# Antibody mutations at the interface with a MIP18 family-like protein

The target is a MIP18 family-like domain-containing protein from the TACK group.

Target sequence: MSELEKKVRSEVEKLIDPETGLTFGQMKLITEVEEQEPGVVKIDFVPTSPFCPIAFKFAMDIKKAATNVKGIKRAMVYCHGHTMEEAINKMVNK

Starting antibody Fv: VH: QVQLVQSGAEVKKPGASVKVSCKAFGYTFTDYLIHWVRQAPGQGLEWVGWILPDDGITRYAQKFQGRVTMTRDTSISTAYMELSRLRSDDTAVYYCARYNFYNGGALDSWGQGTMVTVSS VL: DIQMTQSPSSVSASVGDRVTIACQASQYVGSFVNWYQQRPGKAPQLLIYAASNLYSGVPSRFSGSGSGTDFTLTINSLQPEDFATYYCQQIGNEPLTFGGGTKLEIK

Modelled complex:
């Protein structure tokens, strides 16, 4: 695991779900952080409900947190296990 | 200003199909889902499904699966809903509405509705 | 499917009155309830999203509250243009479902 992957995972796992008050790390929402090439990361997450209506907000918050990590040129974020996952993934990665 | 303008009323026989259009104005058509919701005369509102206009991804309520098809033409900012094998209980006003992810999920702009009447 | 039960089904009130409309979900939906106003012969219009947030351009006499399964729409100082049917909607689970509506009649 690269140092960049570790740093990105640490930052995105600090995010708070406003409905539960728990961190994304406590909820185990972040399933994978993978550096695709230098400074380019892919982040995969699974919301705890396939119908979570704020899953797009989660995806955007993850992207923002990852992009703010020093050394990141681009962050791509993928939602899995959600009824709107295709739409969310298209919108967040524009 | 956001506006959705729908096609005119339709009268159909049982077993036929209907295709309703919904033209969007005043916003970037490909950035928001379009939901379809129907209302039988004197009744409440019922969700039919949604389409993401950008690449045509759809999701339908289970009761309509196999009978409904949602499409779009992004060159004219228009969404379509086609309902096949019509029955008398499909008689309703059909609305398109813009679903706003950014509000936490809400139908924040509605078309004027299209009356579809199914009668023998 | 989550059932959304609205009460009352209809209410009569005078201009200036305070009216409260209740909506109960058959299962937990968090704060994921919207409220819509439908005037006779017109399409619904969004009033409240995420239980308590006033949509842009909606008069401040409208407010929403609730979480979990119990939700309330309140109209303070009722106006003649508030004659309409009001619907709650949950978006916490599929299928998305609406309440049966509350018809508000103004004397």
């Amino acid at each position: 695991m690269s140092e960049l992957e570790k740093k990105v995972r640490s930052e995105v796992e600090k995010l708070i779900d406003p409905e539960t008050g728990l961190t994304f790390g406590q909820m185990k929402l972040i399933t994978e952080v993978e550096e695709q090439e230098p400074g380019v990361v892919k982040i995969d997450f699974v919301p705890t409900s396939p119908f979570c209506p704020i899953a797009f907000k989660f995806a955007m918050d993850i992207k923002k947190a990852a992009t703010n990590v020093k050394g990141i040129k681009r962050a791509m974020v993928y939602c899995h296990g959600h009824t709107m996952e295709e739409a969310i993934n298209k919108m967040v990665n524009k | 200003q956001v506006q959705l303008v729908q096609s005119g009323a339709e009268v159909k026989k049982p077993g036929a199909s209907v295709k309703v259009s919904c033209k969007a104005f005043g916003y970037t058509f490909t950035d928001y889902l379009i939901h379809w919701v129907r209302q039988a005369p004197g009744q409440g509102l019922e969700w039919v499904g949604w389409i993401l206009p950008d690449d045509g991804i759809t999701r339908y309520a289970q009761k309509f699966q196999g009978r409904v098809t949602m499409t779009r033409d992004t060159s004219i900012s228009t969404a379509y809903m086609e309902l096949s094998r019509l029955r008398s209980d499909d008689t309703a006003v059909y609305y398109c509405a813009r679903y706003n992810f950014y509000n936490g999920g809400a139908l924040d702009s509605w078309g004027q509705g299209t009356m579809v009447t199914v009668s023998s | 499917d989550i059932q959304m039960t609205q009460s009352p089904s209809s209410v009569s009130a005078s201009v200036g009155d305070r009216v409260t409309i209740a909506c109960q979900a058959s299962q937990y939906v968090g704060s994921f309830v919207n409220w819509y106003q439908q005037r006779p012969g017109k399409a619904p219009q969004l009033l409240i999203y995420a239980a308590s947030n006033l949509y842009s351009g909606v008069p401040s006499r409208f407010s929403g509250s609730g979480s979990g399964t119990d939700f309330t729409l309140t109209i303070n100082s009722l106006q003649p243009e508030d004659f309409a049917t009001y619907y709650c909607q949950q978006i916490g689970n599929e299928p998305l479902t609406f309440g049966g509506g509350t018809k508000l009649e103004i004397k």

Every structure described here, and every gain, loss or lack of effect, is a computational estimate rather than a measurement.

## Design 1: H:Y99V

H:Y99, in CDR-H3, rests against target M84 (H: and L: mark the sequentially numbered heavy and light chains; target residues have no prefix). Valine here is predicted to destabilize the complex, and the starting antibody remains the current lead. No reliable binding geometry emerges, perhaps because valine is too short to cover the methionine.

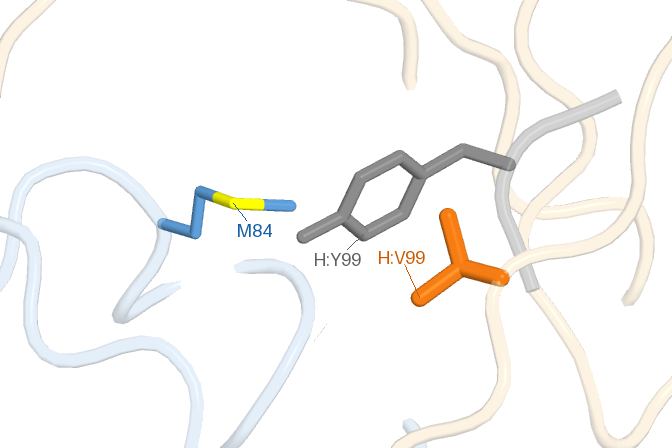
H:Y99V beside M84, with the old side chain in gray, the new one in orange and the target in blue. Throughout, dashed lines are the polar contacts of just the one model drawn; only those that persist from model to model count as bonds in the text.

## Design 2: L:G92Y and L:N93D

In CDR-L3, L:G92 grazes F51 and L:N93 lies against it. The double mutant scores below the current lead and is dropped. Its placement is uncertain, so either the tyrosine or the new charge beside nonpolar F51 could be responsible.

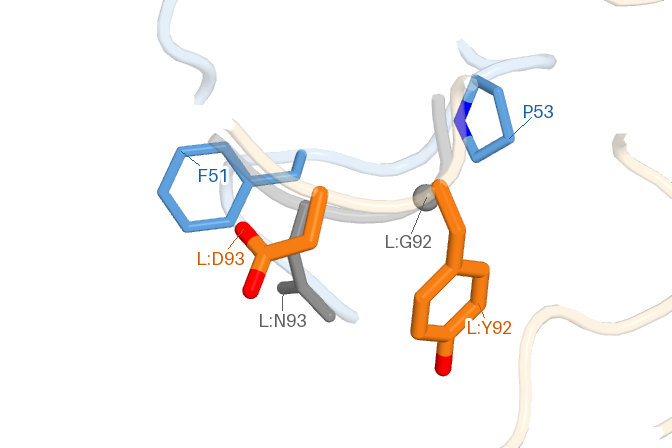
L:G92Y and L:N93D with target F51 and P53.

## Design 3: H:W50F and H:D55E

In CDR-H2, H:W50 covers M84 and A87, while H:D55 only brushes K90. This design underperforms in silico and is not kept. The model settles on no dependable arrangement, though a smaller ring may cover the nonpolar patch less well.

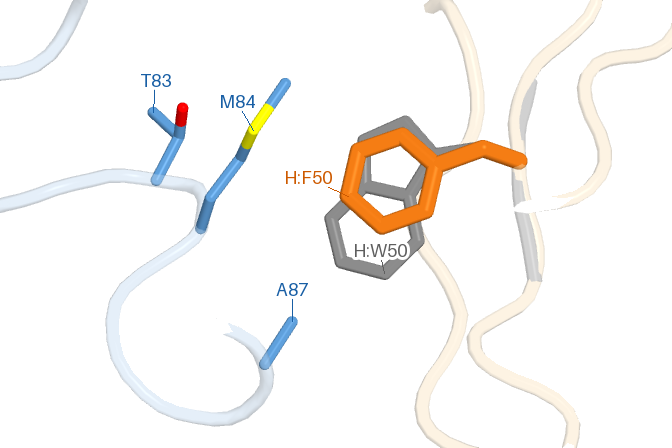
H:W50F, superimposed on the earlier design's pose, with target T83, M84 and A87.

## Design 4: H:N103L, H:G104L and L:G92F

H:N103 in CDR-H3 has no persistent target contact, H:G104 skims P53, and L:G92 skims F51. With all three replaced, the modelled interaction gets much stronger, and this design becomes the current lead.

L:F92 settles against C52, whereas H:L104 only grazes P53 and K57, and H:L103 still lacks a steady partner. Elsewhere H:W50 gains T83, H:L52 gains E86 and H:F101 gains I88, while H:D31 loses M91. Replacing flexible glycines may steady the loops and improve the overall seating, but no single mutation can take the credit.

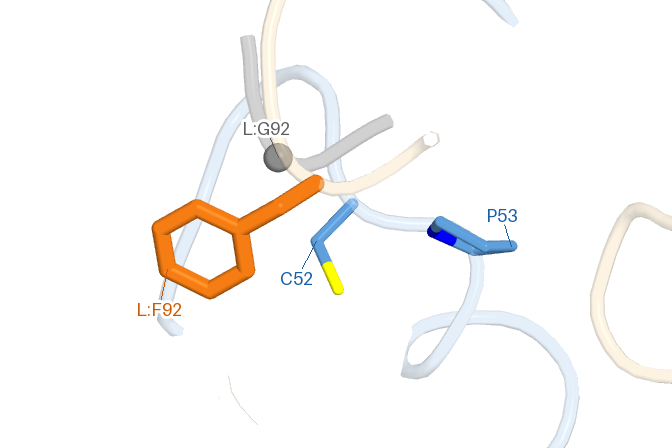
L:G92F with target C52 and P53.

## Design 5: H:T30W, H:D31Y and H:Y102L

In CDR-H1, the H:T30 backbone hydrogen-bonds to K90, and H:D31 forms salt bridges with K90 and K94. H:Y102 in CDR-H3 touches F56 and M91. The mutant is expected to be a far weaker binder and is discarded. It cannot be placed with confidence; removing the negative charge that faces the lysines is one plausible cause.

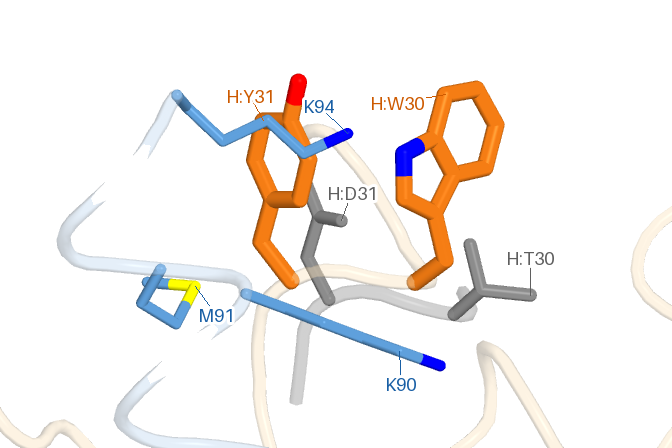
H:T30W and H:D31Y with target K90, M91 and K94.

## Design 6: H:L52F

H:L52 in CDR-H2 sits on the helical residues E86 and A87. Phenylalanine is predicted to stabilize the complex and is carried forward.

The ring keeps both partners and reaches K90, suggesting that a broad, flat side chain covers this helix better. H:D31 also regains M91, although H:F101 loses it, L:F32 leaves C52, and L:Y28 loses a hydrogen bond to E19.

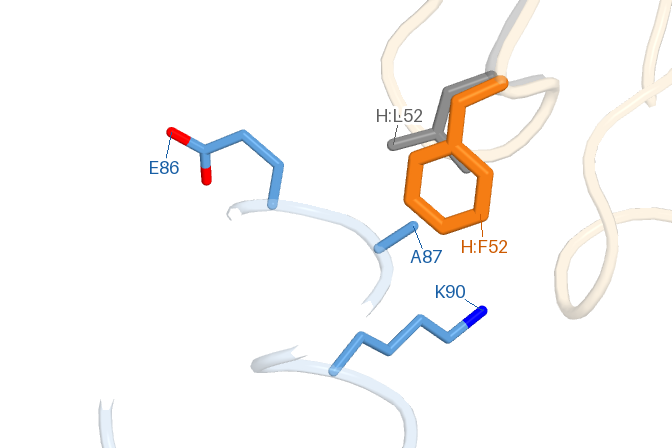
H:L52F with target E86, A87 and K90.

## Design 7: H:N100D and H:F101L

In CDR-H3, H:N100 makes no lasting target contact, while H:F101 nestles among F56, M84, A87 and I88. The design scores about level with the current lead, which stays.

H:D100 likewise finds no partner. H:L101 retains all but M84, while H:F52 slips off K90 and H:L104 off K57. Leucine seems to supply enough nonpolar surface for this patch.

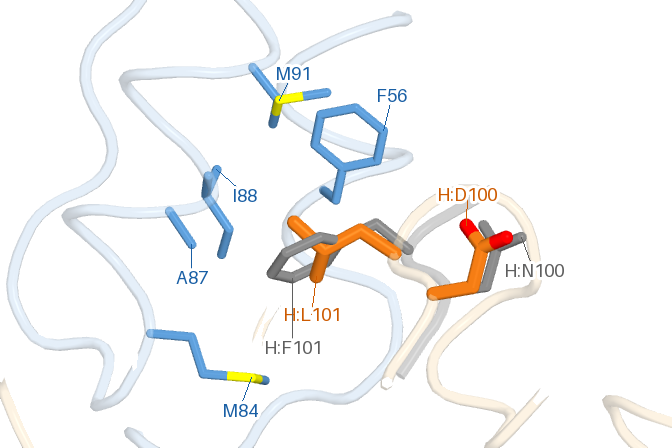
H:N100D and H:F101L with target F56, M84, A87, I88 and M91.

## Design 8: H:D31L and H:Y102M

H:D31 pairs with K90 and K94 and touches M91; H:Y102 leans on F56 and M91. The modelled interaction gets much weaker, and neither mutation is kept.

H:L31 touches only K90, H:M102 touches only F56, and the hydrogen bonds from H:T30 to K90 vanish. Lost charge pairing is a likely cause, but here, as in design 5, H:Y102 changes too and may share the blame.

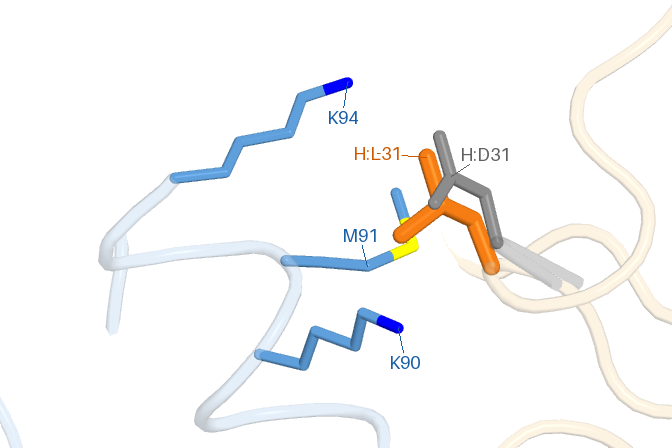
H:D31L with target K90, M91 and K94.

## Design 9: H:F52I, L:G30N and L:S31Q

H:F52 spans E86, A87 and K90. In CDR-L1, L:G30 brushes E19 and L:S31 hydrogen-bonds to it. This combination scores far below the current lead and is set aside.

H:I52 reaches only A87. L:N30 meets E19, but L:Q31 and L:F32 both lose that residue. Reduced helix coverage and lost hydrogen bonds probably outweigh fresh contacts elsewhere with M91 and C52.

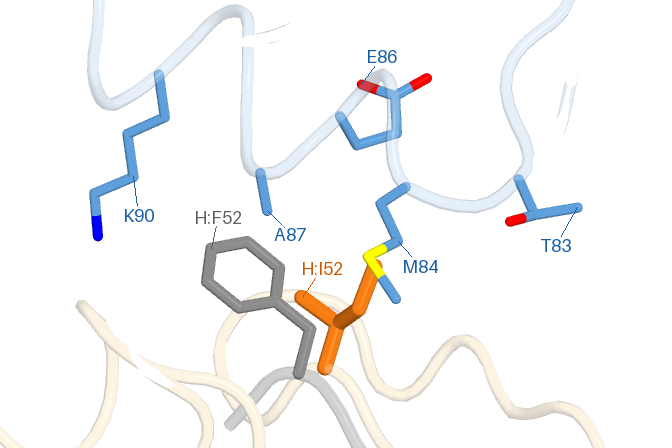
H:F52I with target T83, M84, E86, A87 and K90.

## Design 10: H:F101L, H:Y102W and L:F92V

H:F101 contacts F56, M84, A87 and I88, H:Y102 contacts F56 and M91, and L:F92 now only grazes F51 and P53. Predicted stability is essentially unchanged, so the current lead stands.

H:L101 gives up M84, H:W102 extends to M60, and L:V92 grazes the same residues as before. H:D55 replaces H:I57 against E86. Small gains and losses may cancel among these hydrophobic exchanges.

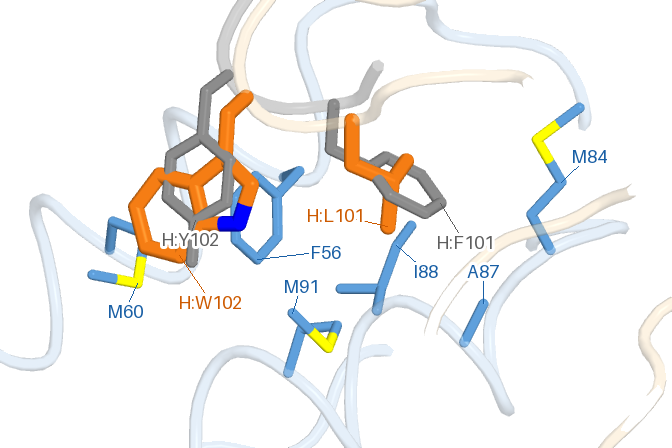
H:F101L and H:Y102W with target F56, M60, M84, A87, I88 and M91.

## Design 11: H:F101L and L:I91V

H:F101 occupies the patch formed by F56, M84, A87 and I88, and L:I91 in CDR-L3 presses on P53. The double mutant outperforms the current lead in silico and replaces it.

This time H:L101 keeps the whole patch, while L:V91 lightly touches F51, C52 and P53. L:F32 and L:F92 gain C52 and H:D55 gains E86; losses include the H:F52 contact with K90 and an L:S31 hydrogen bond to E19. Since earlier designs containing H:F101L are neutral, the valine or the pairing may matter, perhaps by letting the light chain settle against C52.

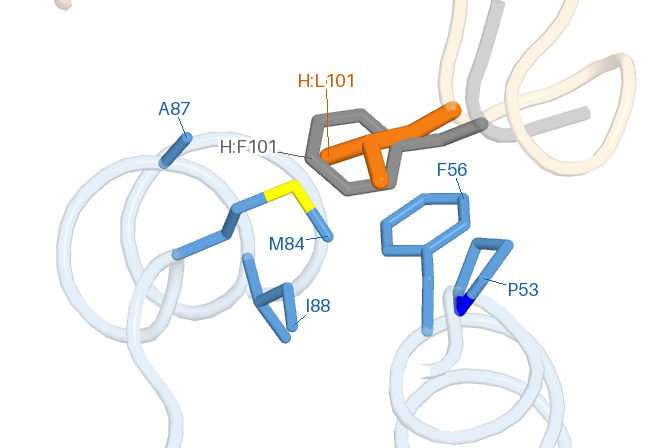
H:F101L with target P53, F56, M84, A87 and I88.

## Design 12: H:F52L and H:L101F

H:F52 lies on E86 and A87, and H:L101 on F56, M84, A87 and I88. Restoring both original residues is predicted to destabilize the complex greatly, so the current lead is retained.

H:L52 keeps the same partners, but H:F101 trades M84 and I88 for M91, and H:D55 leaves E86. The result agrees with design 6, and phenylalanine at H:101 may also fit less well once L:V91 is present.

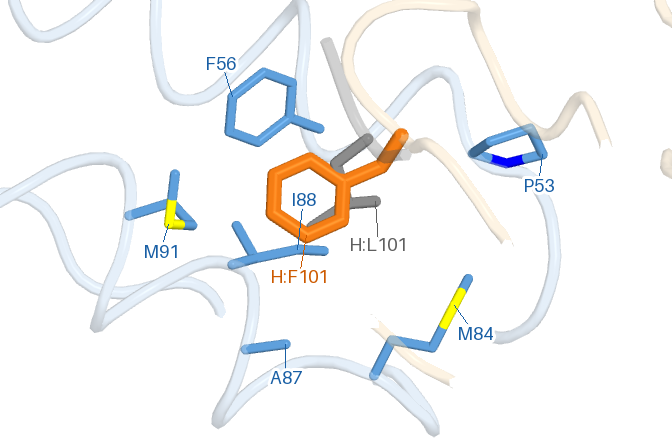
H:L101F with target P53, F56, M84, A87, I88 and M91.

## Design 13: H:R59A and L:F92M

H:R59 in CDR-H2 touches T83, and L:F92 touches C52. The mutant is expected to bind about as well as the current lead and is not adopted.

H:A59 loses T83 and L:N93 loses F51, while L:M92 keeps C52 and adds a hydrogen bond between their backbones. Either the arginine contributes little or the new bond offsets its loss.

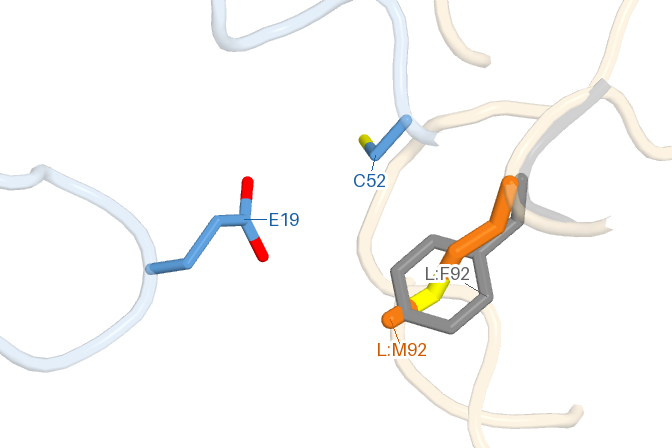
L:F92M with target E19 and C52.

## Design 14: H:L33I

H:L33 in CDR-H1 abuts M84. With isoleucine, the modelled interaction is about as strong as before, and the current lead stays. H:I33 adds A87 while H:L101 loses M84, which suggests that packing is merely redistributed.

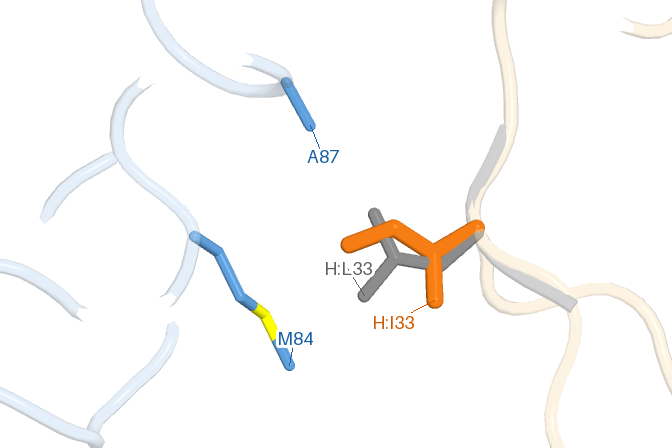
H:L33I with target M84 and A87.

## Design 15: H:F52K and L:V91G

H:F52 covers E86 and A87, and L:V91 skims F51, C52 and P53. The design underperforms by a wide margin in silico and is dropped.

H:K52 forms a salt bridge with E86 and a hydrogen bond to the T83 backbone, while L:G91 grazes only P53. However, H:D54 now sits near the like-charged E86, H:T30 loses its hydrogen bonds to K90, and H:D31 loses K94. The new ion pair seems not to repay this disruption, although the glycine may also contribute.

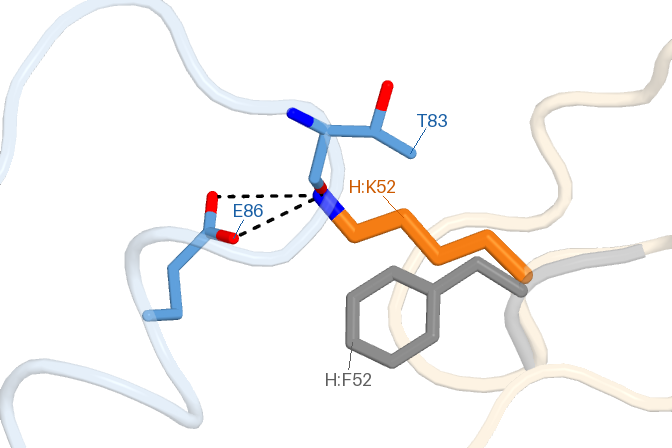
H:F52K with target T83 and E86, the old binder superimposed on the new pose.

## The final lead and what the target favors

Design 11 is the best overall and is expected to be a far stronger binder than the starting antibody. Its interface is modelled with confidence, and it carries H:L52F, H:F101L, H:N103L, H:G104L, L:I91V and L:G92F.

Final sequence: VH: QVQLVQSGAEVKKPGASVKVSCKAFGYTFTDYLIHWVRQAPGQGLEWVGWIFPDDGITRYAQKFQGRVTMTRDTSISTAYMELSRLRSDDTAVYYCARYNLYLLGALDSWGQGTMVTVSS VL: DIQMTQSPSSVSASVGDRVTIACQASQYVGSFVNWYQQRPGKAPQLLIYAASNLYSGVPSRFSGSGSGTDFTLTINSLQPEDFATYYCQQVFNEPLTFGGGTKLEIK

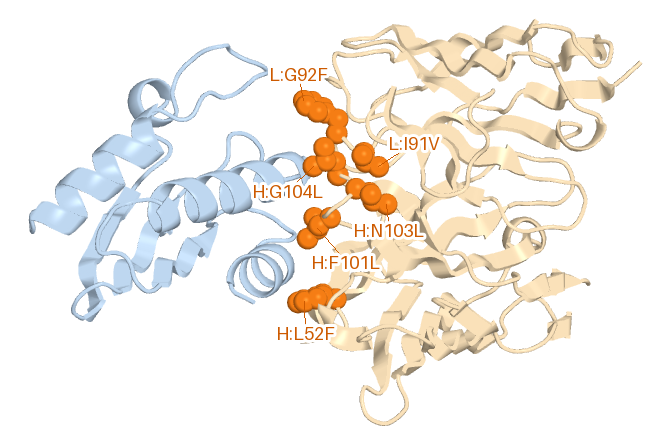
The final complex, with the target in pale blue, the binder in pale orange and side chains that differ from the start as orange spheres.

The predictions favor a hydrophobic center over F56, M84, A87, I88 and M91. Large aromatics suit H:50, H:99 and H:102, leucine suits H:101, and leucine or isoleucine serves at H:33. Phenylalanine at H:52, over E86 and A87, is the only gain isolated by a single mutation.

At the rim, they favor acidic and hydrogen-bonding partners for K90 and K94, supplied by H:T30, H:D31 and H:D54. Around F51 to I54, they favor nonpolar packing from L:F32, valine at L:91 and a hydrophobic residue at L:92, whose exact shape seems to matter little. The leucines at H:103 and H:104 belong to the preferred combination despite little direct contact.

The computed results argue against valine at H:99. With less certainty, because the mutations come in groups, they also argue against removing the charge at H:31, shrinking H:W50, disturbing L:S31, placing an acid beside F51, or gaining a salt bridge to E86 at the expense of the contacts with K90 and K94.